Biochemist: The target is a type II toxin-antitoxin system RelE/ParE family toxin: MTYKIEILPSAWEDLKKIQDYYMIQFDLQTAKKVSNGIMNTIERLEDFPDSGSMTPDDWLNEQGYRMVISKKHVAIYRKIEDAIYIYHIADTQREYTKLFY

The starting binder is a nanobody: ELQLVESGGGLVQAGGSLTVSCAASGRPFSYFSMAWSRQAPGKERELVAGITILGVTDYADTVKGRFTISRDNAKNTLYLQMNSLKPEDTAMYYCAADRDGSGSGGDDFDYWGQGTQVTVSG

Computed backbone of the complex, before any changes:
Amino acid sequence: MTYKIEILPSAWEDLKKIQDYYMIQFDLQTAKKVSNGIMNTIERLEDFPDSGSMTPDDWLNEQGYRMVISKKHVAIYRKIEDAIYIYHIADTQREYTKLFY
Amino acid sequence: ELQLVESGGGLVQAGGSLTVSCAASGRPFSYFSMAWSRQAPGKERELVAGITILGVTDYADTVKGRFTISRDNAKNTLYLQMNSLKPEDTAMYYCAADRDGSGSGGDDFDYWGQGTQVTVSG
């Protein structure tokens, strides 16, 4: 079964901030590689919706949140029916679960 | 599989304007950074313009200020608006898509359309 990916506005904003950071700190080509890498990791959830890991926050895990990692970034998602909703994308060294509180 | 089909090419006089389009199907268009490349007879393909997943654009110096790349993710369509056309813009124009973001030359993209001919007469 193939799931639809729904990237929520909050996650699009997160991805834009990441792209903008890499454009300023490096260049457009580097930013493009990073954002495409994150998107490729998210896209795999269409076919492998349960491939994500538990988050460090037990309550989020009880609510069905999971995470996938693309190098230095994490995408936090939840499977609801036949869709995957991407809520946030953040640096792995950030306290990313606090974005939900 | 992502499939790309260009349209809108034709004959135009120097100084004129033309918009070419690229329709994408098979995969969600929003997953890809996109580009237009062109190839004139006897020349290598060259990158004309690129647009990231998030809409950031970049242009070859030879077309800056004259060409505008844009994308409409709802319609799965990529556009190139070409203004102030010159005879040296005569080429086959190719829509291209880049999955891992590594495309930077005129021929290192993952997916390609068949091309649409743009001919600029003096």

Structural biologist: All the structures and changes in binding here come from prediction, not measurement.

Biochemist: Numbering each chain sequentially, the binder's G101 in CDR3 makes a backbone hydrogen bond to target Q29. Explain what G101S does to binding.

Structural biologist: It is predicted to impair binding severely, leaving no reliable pose. The loop may need glycine's flexibility or small size here.

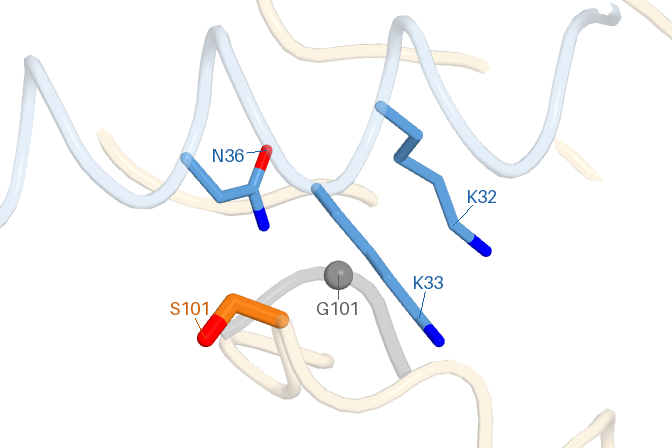
G101S overlaid on the earlier pose near target K32, K33 and N36, with the old side chain gray, the new one orange and target residues blue. Throughout, dashed lines are the polar contacts of just the one model drawn; only those that persist from model to model count as bonds in the text.

Biochemist: In CDR1, Y31 lies against target M39, E43 and E46, hydrogen-bonding to E46. Does Y31F impair binding?

Structural biologist: No, predicted binding is about the same, so the running best stands. Phenylalanine keeps M39 and E43, loses E46 and reaches target I5 and I7, while binder R99 settles against target N40. The added packing may offset the lost hydrogen bond.

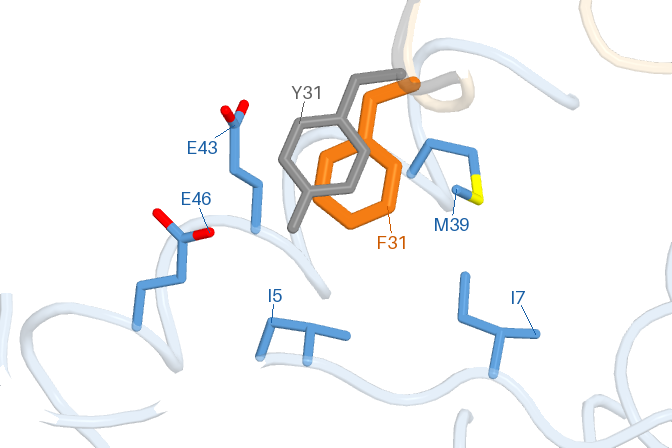
Y31F with target I5, I7, M39, E43 and E46.

Biochemist: R27 in CDR1 forms salt bridges with target E43 and E46. Should R27E go into affinity maturation?

Structural biologist: No, it seems to undermine modelled binding badly. No credible pose emerges, probably because a negative charge now faces two glutamates.

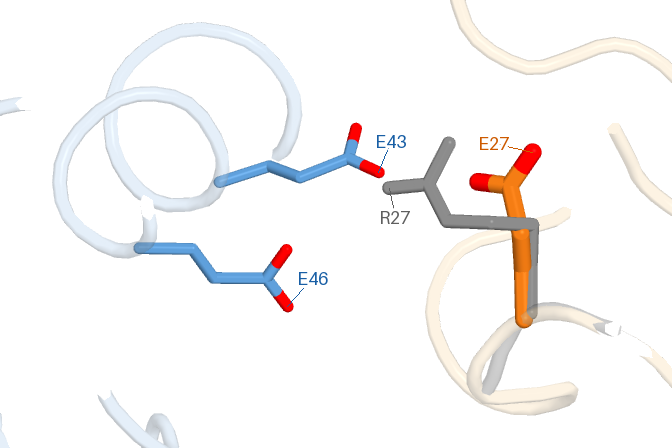
R27E overlaid on the earlier pose, with target E43 and E46.

Biochemist: I53 in CDR2 rests on target W12, N36 and M39. Explain what I53Y does.

Structural biologist: It sharply weakens predicted binding. The binder can't be placed with confidence; I suspect the ring is too bulky for this spot on the target's helices.

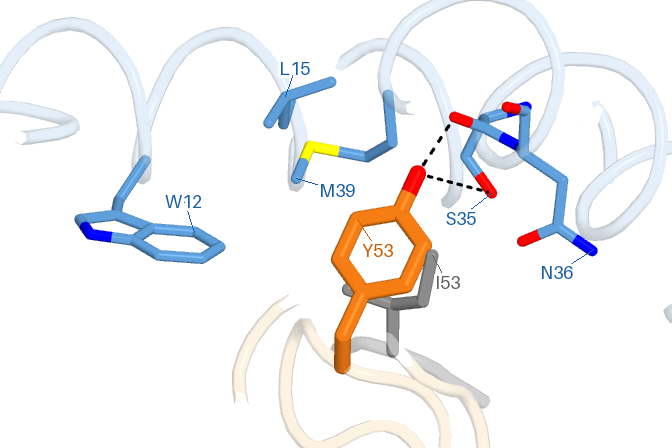
I53Y with target W12, L15, S35, N36 and M39.

Biochemist: G103 in CDR3 has a backbone hydrogen bond to target K32. Does G103H impair binding?

Structural biologist: Yes, in the prediction. That bond survives, but binder I53 loses target W12. Accommodating histidine may shift the binder.

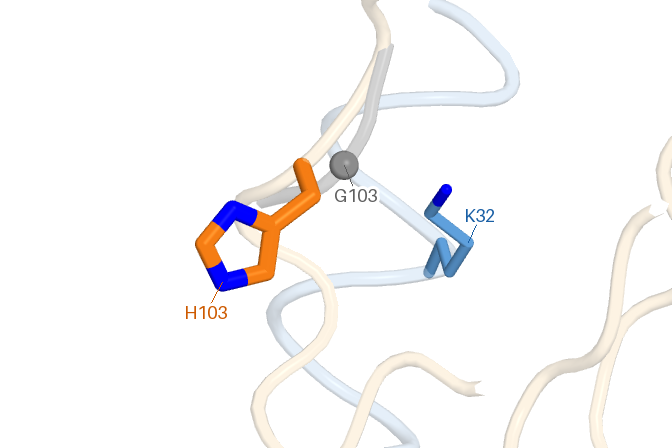
G103H with target K32.

Biochemist: In CDR2, T52 hydrogen-bonds to target Q19 and touches K32, while L54 contacts target W12, L15, K16 and Q19. Should T52Q with L54D go forward?

Structural biologist: No, expected binding is far worse, with no dependable pose. Burying aspartate against W12 and L15 could be costly, though either substitution might be responsible.

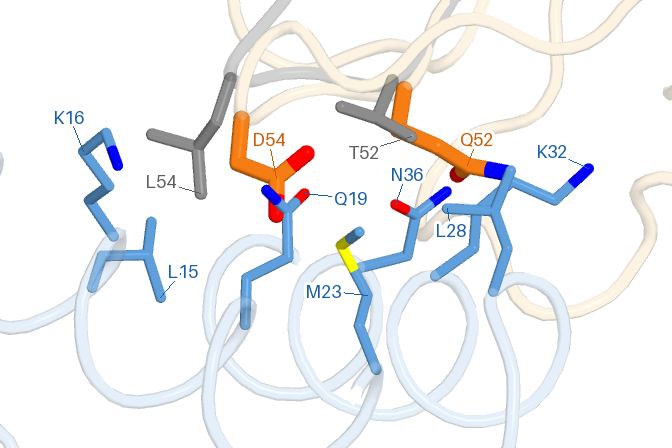
T52Q and L54D overlaid on the earlier pose, with target residues including L15, K16, Q19 and K32.

Biochemist: S33 in CDR1 touches target K32 and hydrogen-bonds to N36, which binder I53 also contacts. Explain the effect of S33L with I53F.

Structural biologist: Predicted binding falls steeply, and the pose is uncertain. Leucine can't supply serine's side-chain hydrogen bond, and both substitutions add bulk, so crowding is plausible.

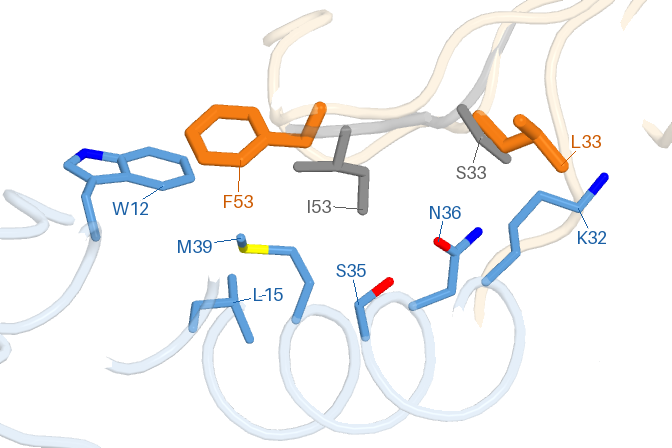
S33L and I53F overlaid on the earlier pose, with target residues including W12, K32, N36 and M39.

Biochemist: S102 in CDR3 only grazes target Q29 and K33. Does S102D impair binding?

Structural biologist: Yes, computed binding is greatly impaired, and no convincing complex forms. Such light contacts don't explain so large a loss.

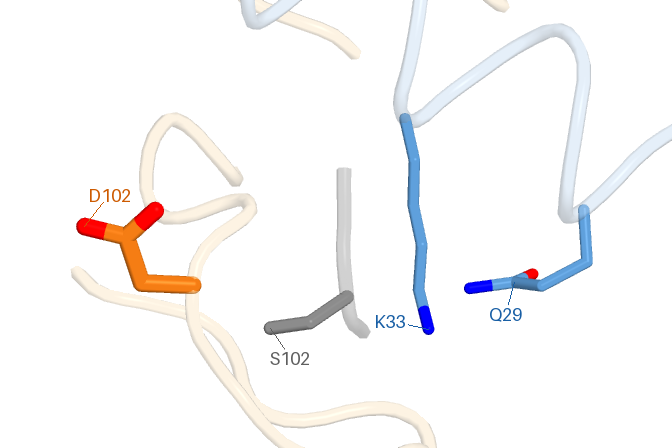
S102D overlaid on the earlier pose, with target Q29 and K33.

Biochemist: Back to binder L54, against target W12, L15, K16 and Q19. Should L54V go into maturation?

Structural biologist: Yes, it seems to boost predicted binding, and this variant becomes the running best. Valine keeps all four partners. Binder I53 trades target W12 for L15 and S35, and binder T52 adds packing against Q19, although binder S33 and V56 lose target K32 and L28, respectively. The shorter side chain may let CDR2 seat better.

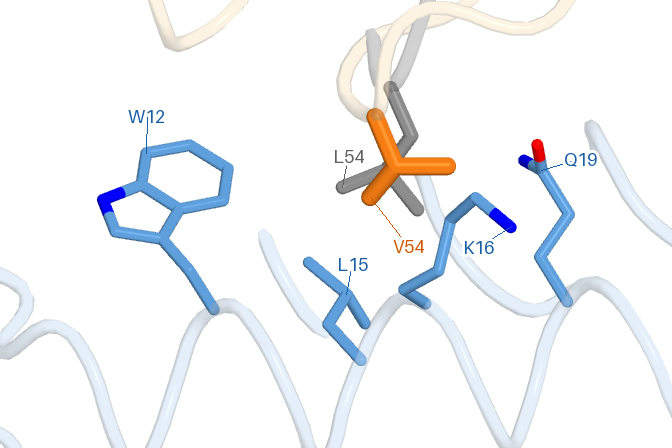
L54V with target W12, L15, K16 and Q19.

Biochemist: On that background, binder G103 still has its backbone bond to target K32. Explain what G103N does.

Structural biologist: It impairs modelled binding. Asparagine makes no lasting target contact, and binder I53 loses target N36, though binder S33 and D98 gain contacts with K32. As with histidine, the side chain may be too large for the loop.

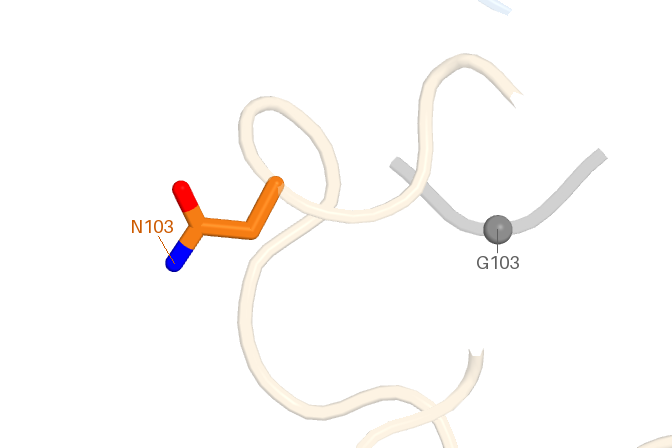
G103N with the old binder overlaid on the new pose and no target residue near enough to draw.

Biochemist: P28 in CDR1 just brushes target E46. Does P28E impair binding?

Structural biologist: Yes, binding is predicted to weaken. The glutamate finds no steady partner, and binder R27 loses its bridge to E46, although binder D98 gains one to target K32. Charge repulsion or the loss of proline's rigidity could be the cause.

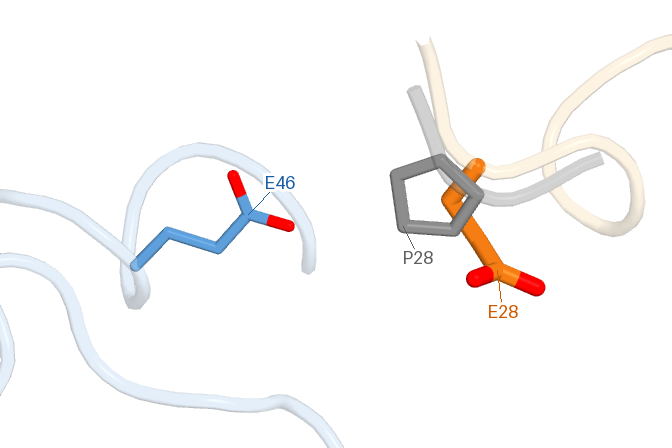
P28E with target E46.

Biochemist: Binder T52 contacts target Q19 and K32, and binder V54 sits on target W12, L15, K16 and Q19. Should T52Y with V54Q go forward?

Structural biologist: No, the pair badly undermines computed binding and gives no trustworthy pose. Tyrosine may crowd the site, or glutamine may be too polar for it.

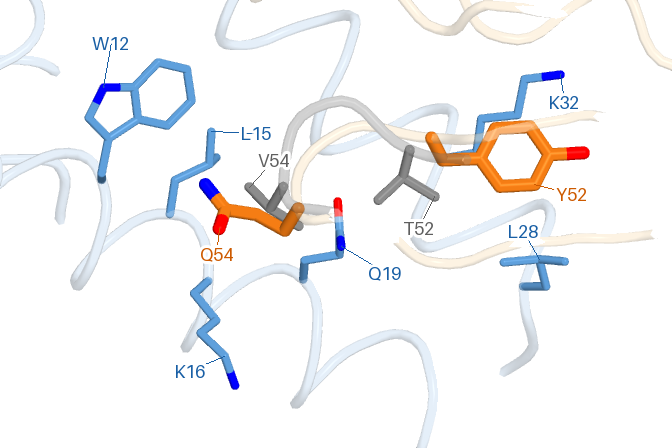
T52Y and V54Q with target W12, L15, K16, Q19, L28 and K32.

Biochemist: Binder Y31 engages target M39, E43 and E46, while D100 in CDR3 skims target K32, K33, N36 and N40. Explain what Y31L with D100S does.

Structural biologist: Predicted binding is much poorer, with no settled pose. Since phenylalanine was tolerated at 31, the ring may matter, but D100S could also be to blame.

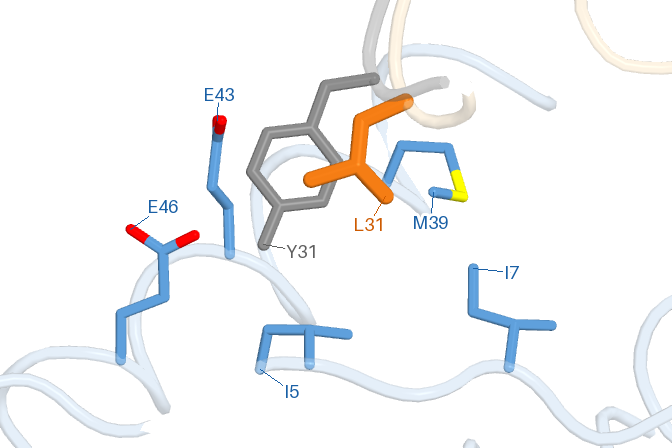
Y31L with target I5, I7, M39, E43 and E46.

Biochemist: V56 in CDR2 now touches target K16 and M23. Does V56F impair binding?

Structural biologist: No, it improves predicted binding and joins L54V in the running best. Phenylalanine keeps M23 and exchanges K16 for target L28. The larger ring probably covers that hydrophobic pair better.

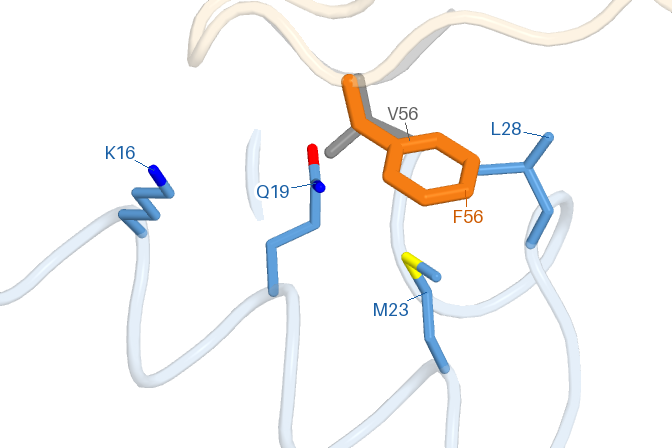
V56F with target K16, Q19, M23 and L28.

Biochemist: Binder S102 now makes a backbone hydrogen bond to target Q29. Should S102D go in on this background?

Structural biologist: No, it seems to undermine modelled binding. Aspartate keeps that bond and bridges to target K33, and binder D100 gains a hydrogen bond to target N40. But binder R27 loses its bridge to target E46, which may outweigh those gains.

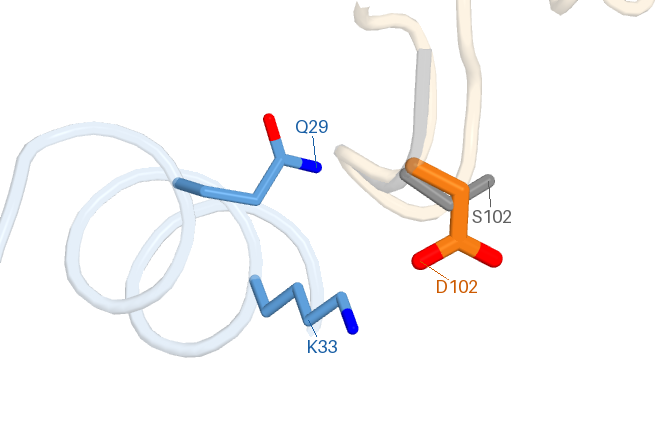
S102D with target Q29 and K33.

Biochemist: Binder I53 contacts target L15, S35, N36 and M39, and binder F56 covers target M23 and L28. Explain the effect of I53W with F56I.

Structural biologist: Expected binding drops heavily, and the binder has no clear placement. Tryptophan may be too big, like tyrosine before it, and losing the ring at 56 may contribute.

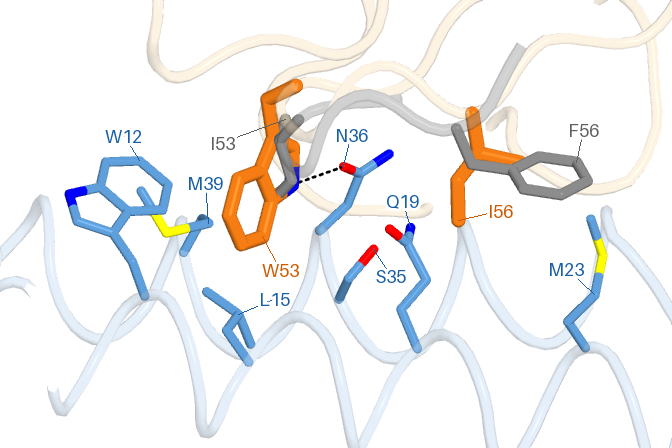
I53W and F56I with target residues including L15, M23, S35, N36 and M39.

Biochemist: S104 in CDR3 scarcely reaches target Q29. Does S104R impair binding?

Structural biologist: Yes, predicted binding is worse. Arginine does lie against Q29, so the contacts don't account for the loss.

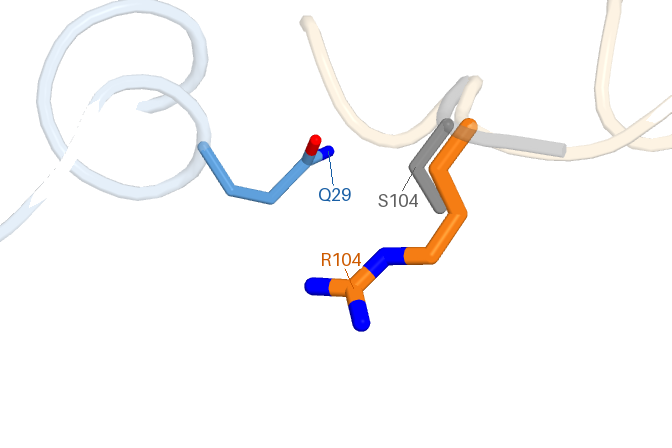
S104R with target Q29.

Biochemist: Binder S102 and G103 make backbone hydrogen bonds to target Q29 and K32, respectively. Should S102T with G103A go into maturation?

Structural biologist: Yes, the pair seems to boost computed binding, and both enter the running best. Both bonds persist, threonine leans on target K33, and alanine adds a backbone bond to Q29. Target N40 gains a hydrogen bond with binder D100 and loses a backbone bond with binder R99. The small additions may steady the loop, though neither can be credited alone.

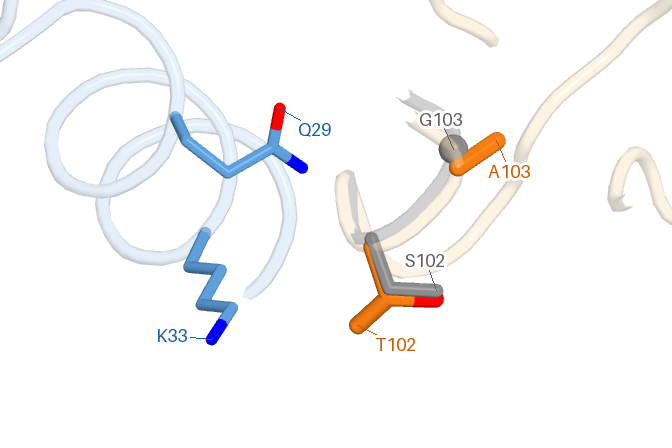
S102T and G103A with target Q29 and K33.

Biochemist: Binder I53 still meets target L15, S35, N36 and M39, and binder V54 meets target W12, L15, K16 and Q19. Explain what I53P with V54L does.

Structural biologist: It severely impairs predicted binding, leaving no reliable pose. Leucine undoes an earlier gain, and proline may distort CDR2, but their effects can't be separated.

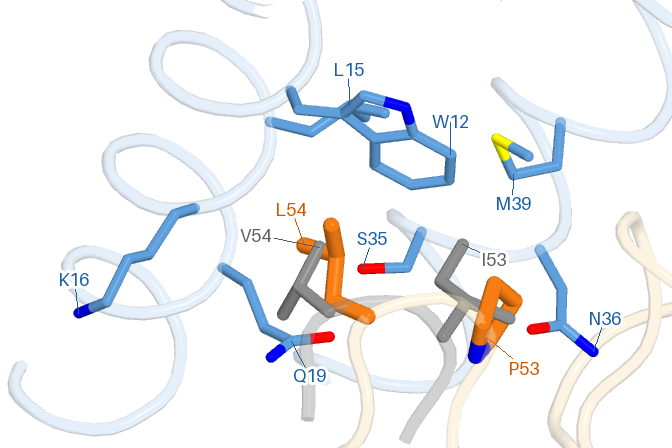
I53P and V54L with target residues including W12, L15, Q19, N36 and M39.

Biochemist: Which variant is best overall?

Structural biologist: The one carrying L54V, V56F, S102T and G103A, which has a confidently modelled interface and is predicted to bind far better than the start: ELQLVESGGGLVQAGGSLTVSCAASGRPFSYFSMAWSRQAPGKERELVAGITIVGFTDYADTVKGRFTISRDNAKNTLYLQMNSLKPEDTAMYYCAADRDGTASGGDDFDYWGQGTQVTVSG

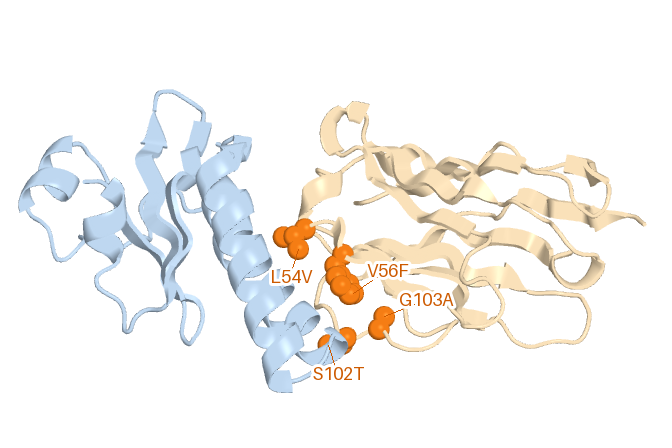
The final complex, with the target pale blue, the binder pale orange and side chains that differ from the start as orange spheres.

Biochemist: So what does this target want from a binder?

Structural biologist: The predictions favor all three loops meeting a largely helical surface. In CDR1, that means positive R27 facing target E43 and E46, an aromatic ring at 31 against target M39, and small, polar S33 bonding to target N36.

In CDR2, they favor T52 bonding to target Q19, compact branched hydrophobes at 53 and 54 around target W12, L15 and M39, and phenylalanine at 56 over target M23 and L28.

In CDR3, D98, R99 and D100 supply polar contacts to target N36, N40 and E43, though none was varied alone. Glycine, threonine and alanine at 101 to 103 suit the backbone bonds to target Q29 and K32.

The predictions argue against acidic residues at binder positions 27, 28 and 102, serine at 101, arginine at 104, and bulky side chains at 53 or 103. Larger residues at 52 and polar ones at 54 also look unfavorable, though that rests only on paired substitutions.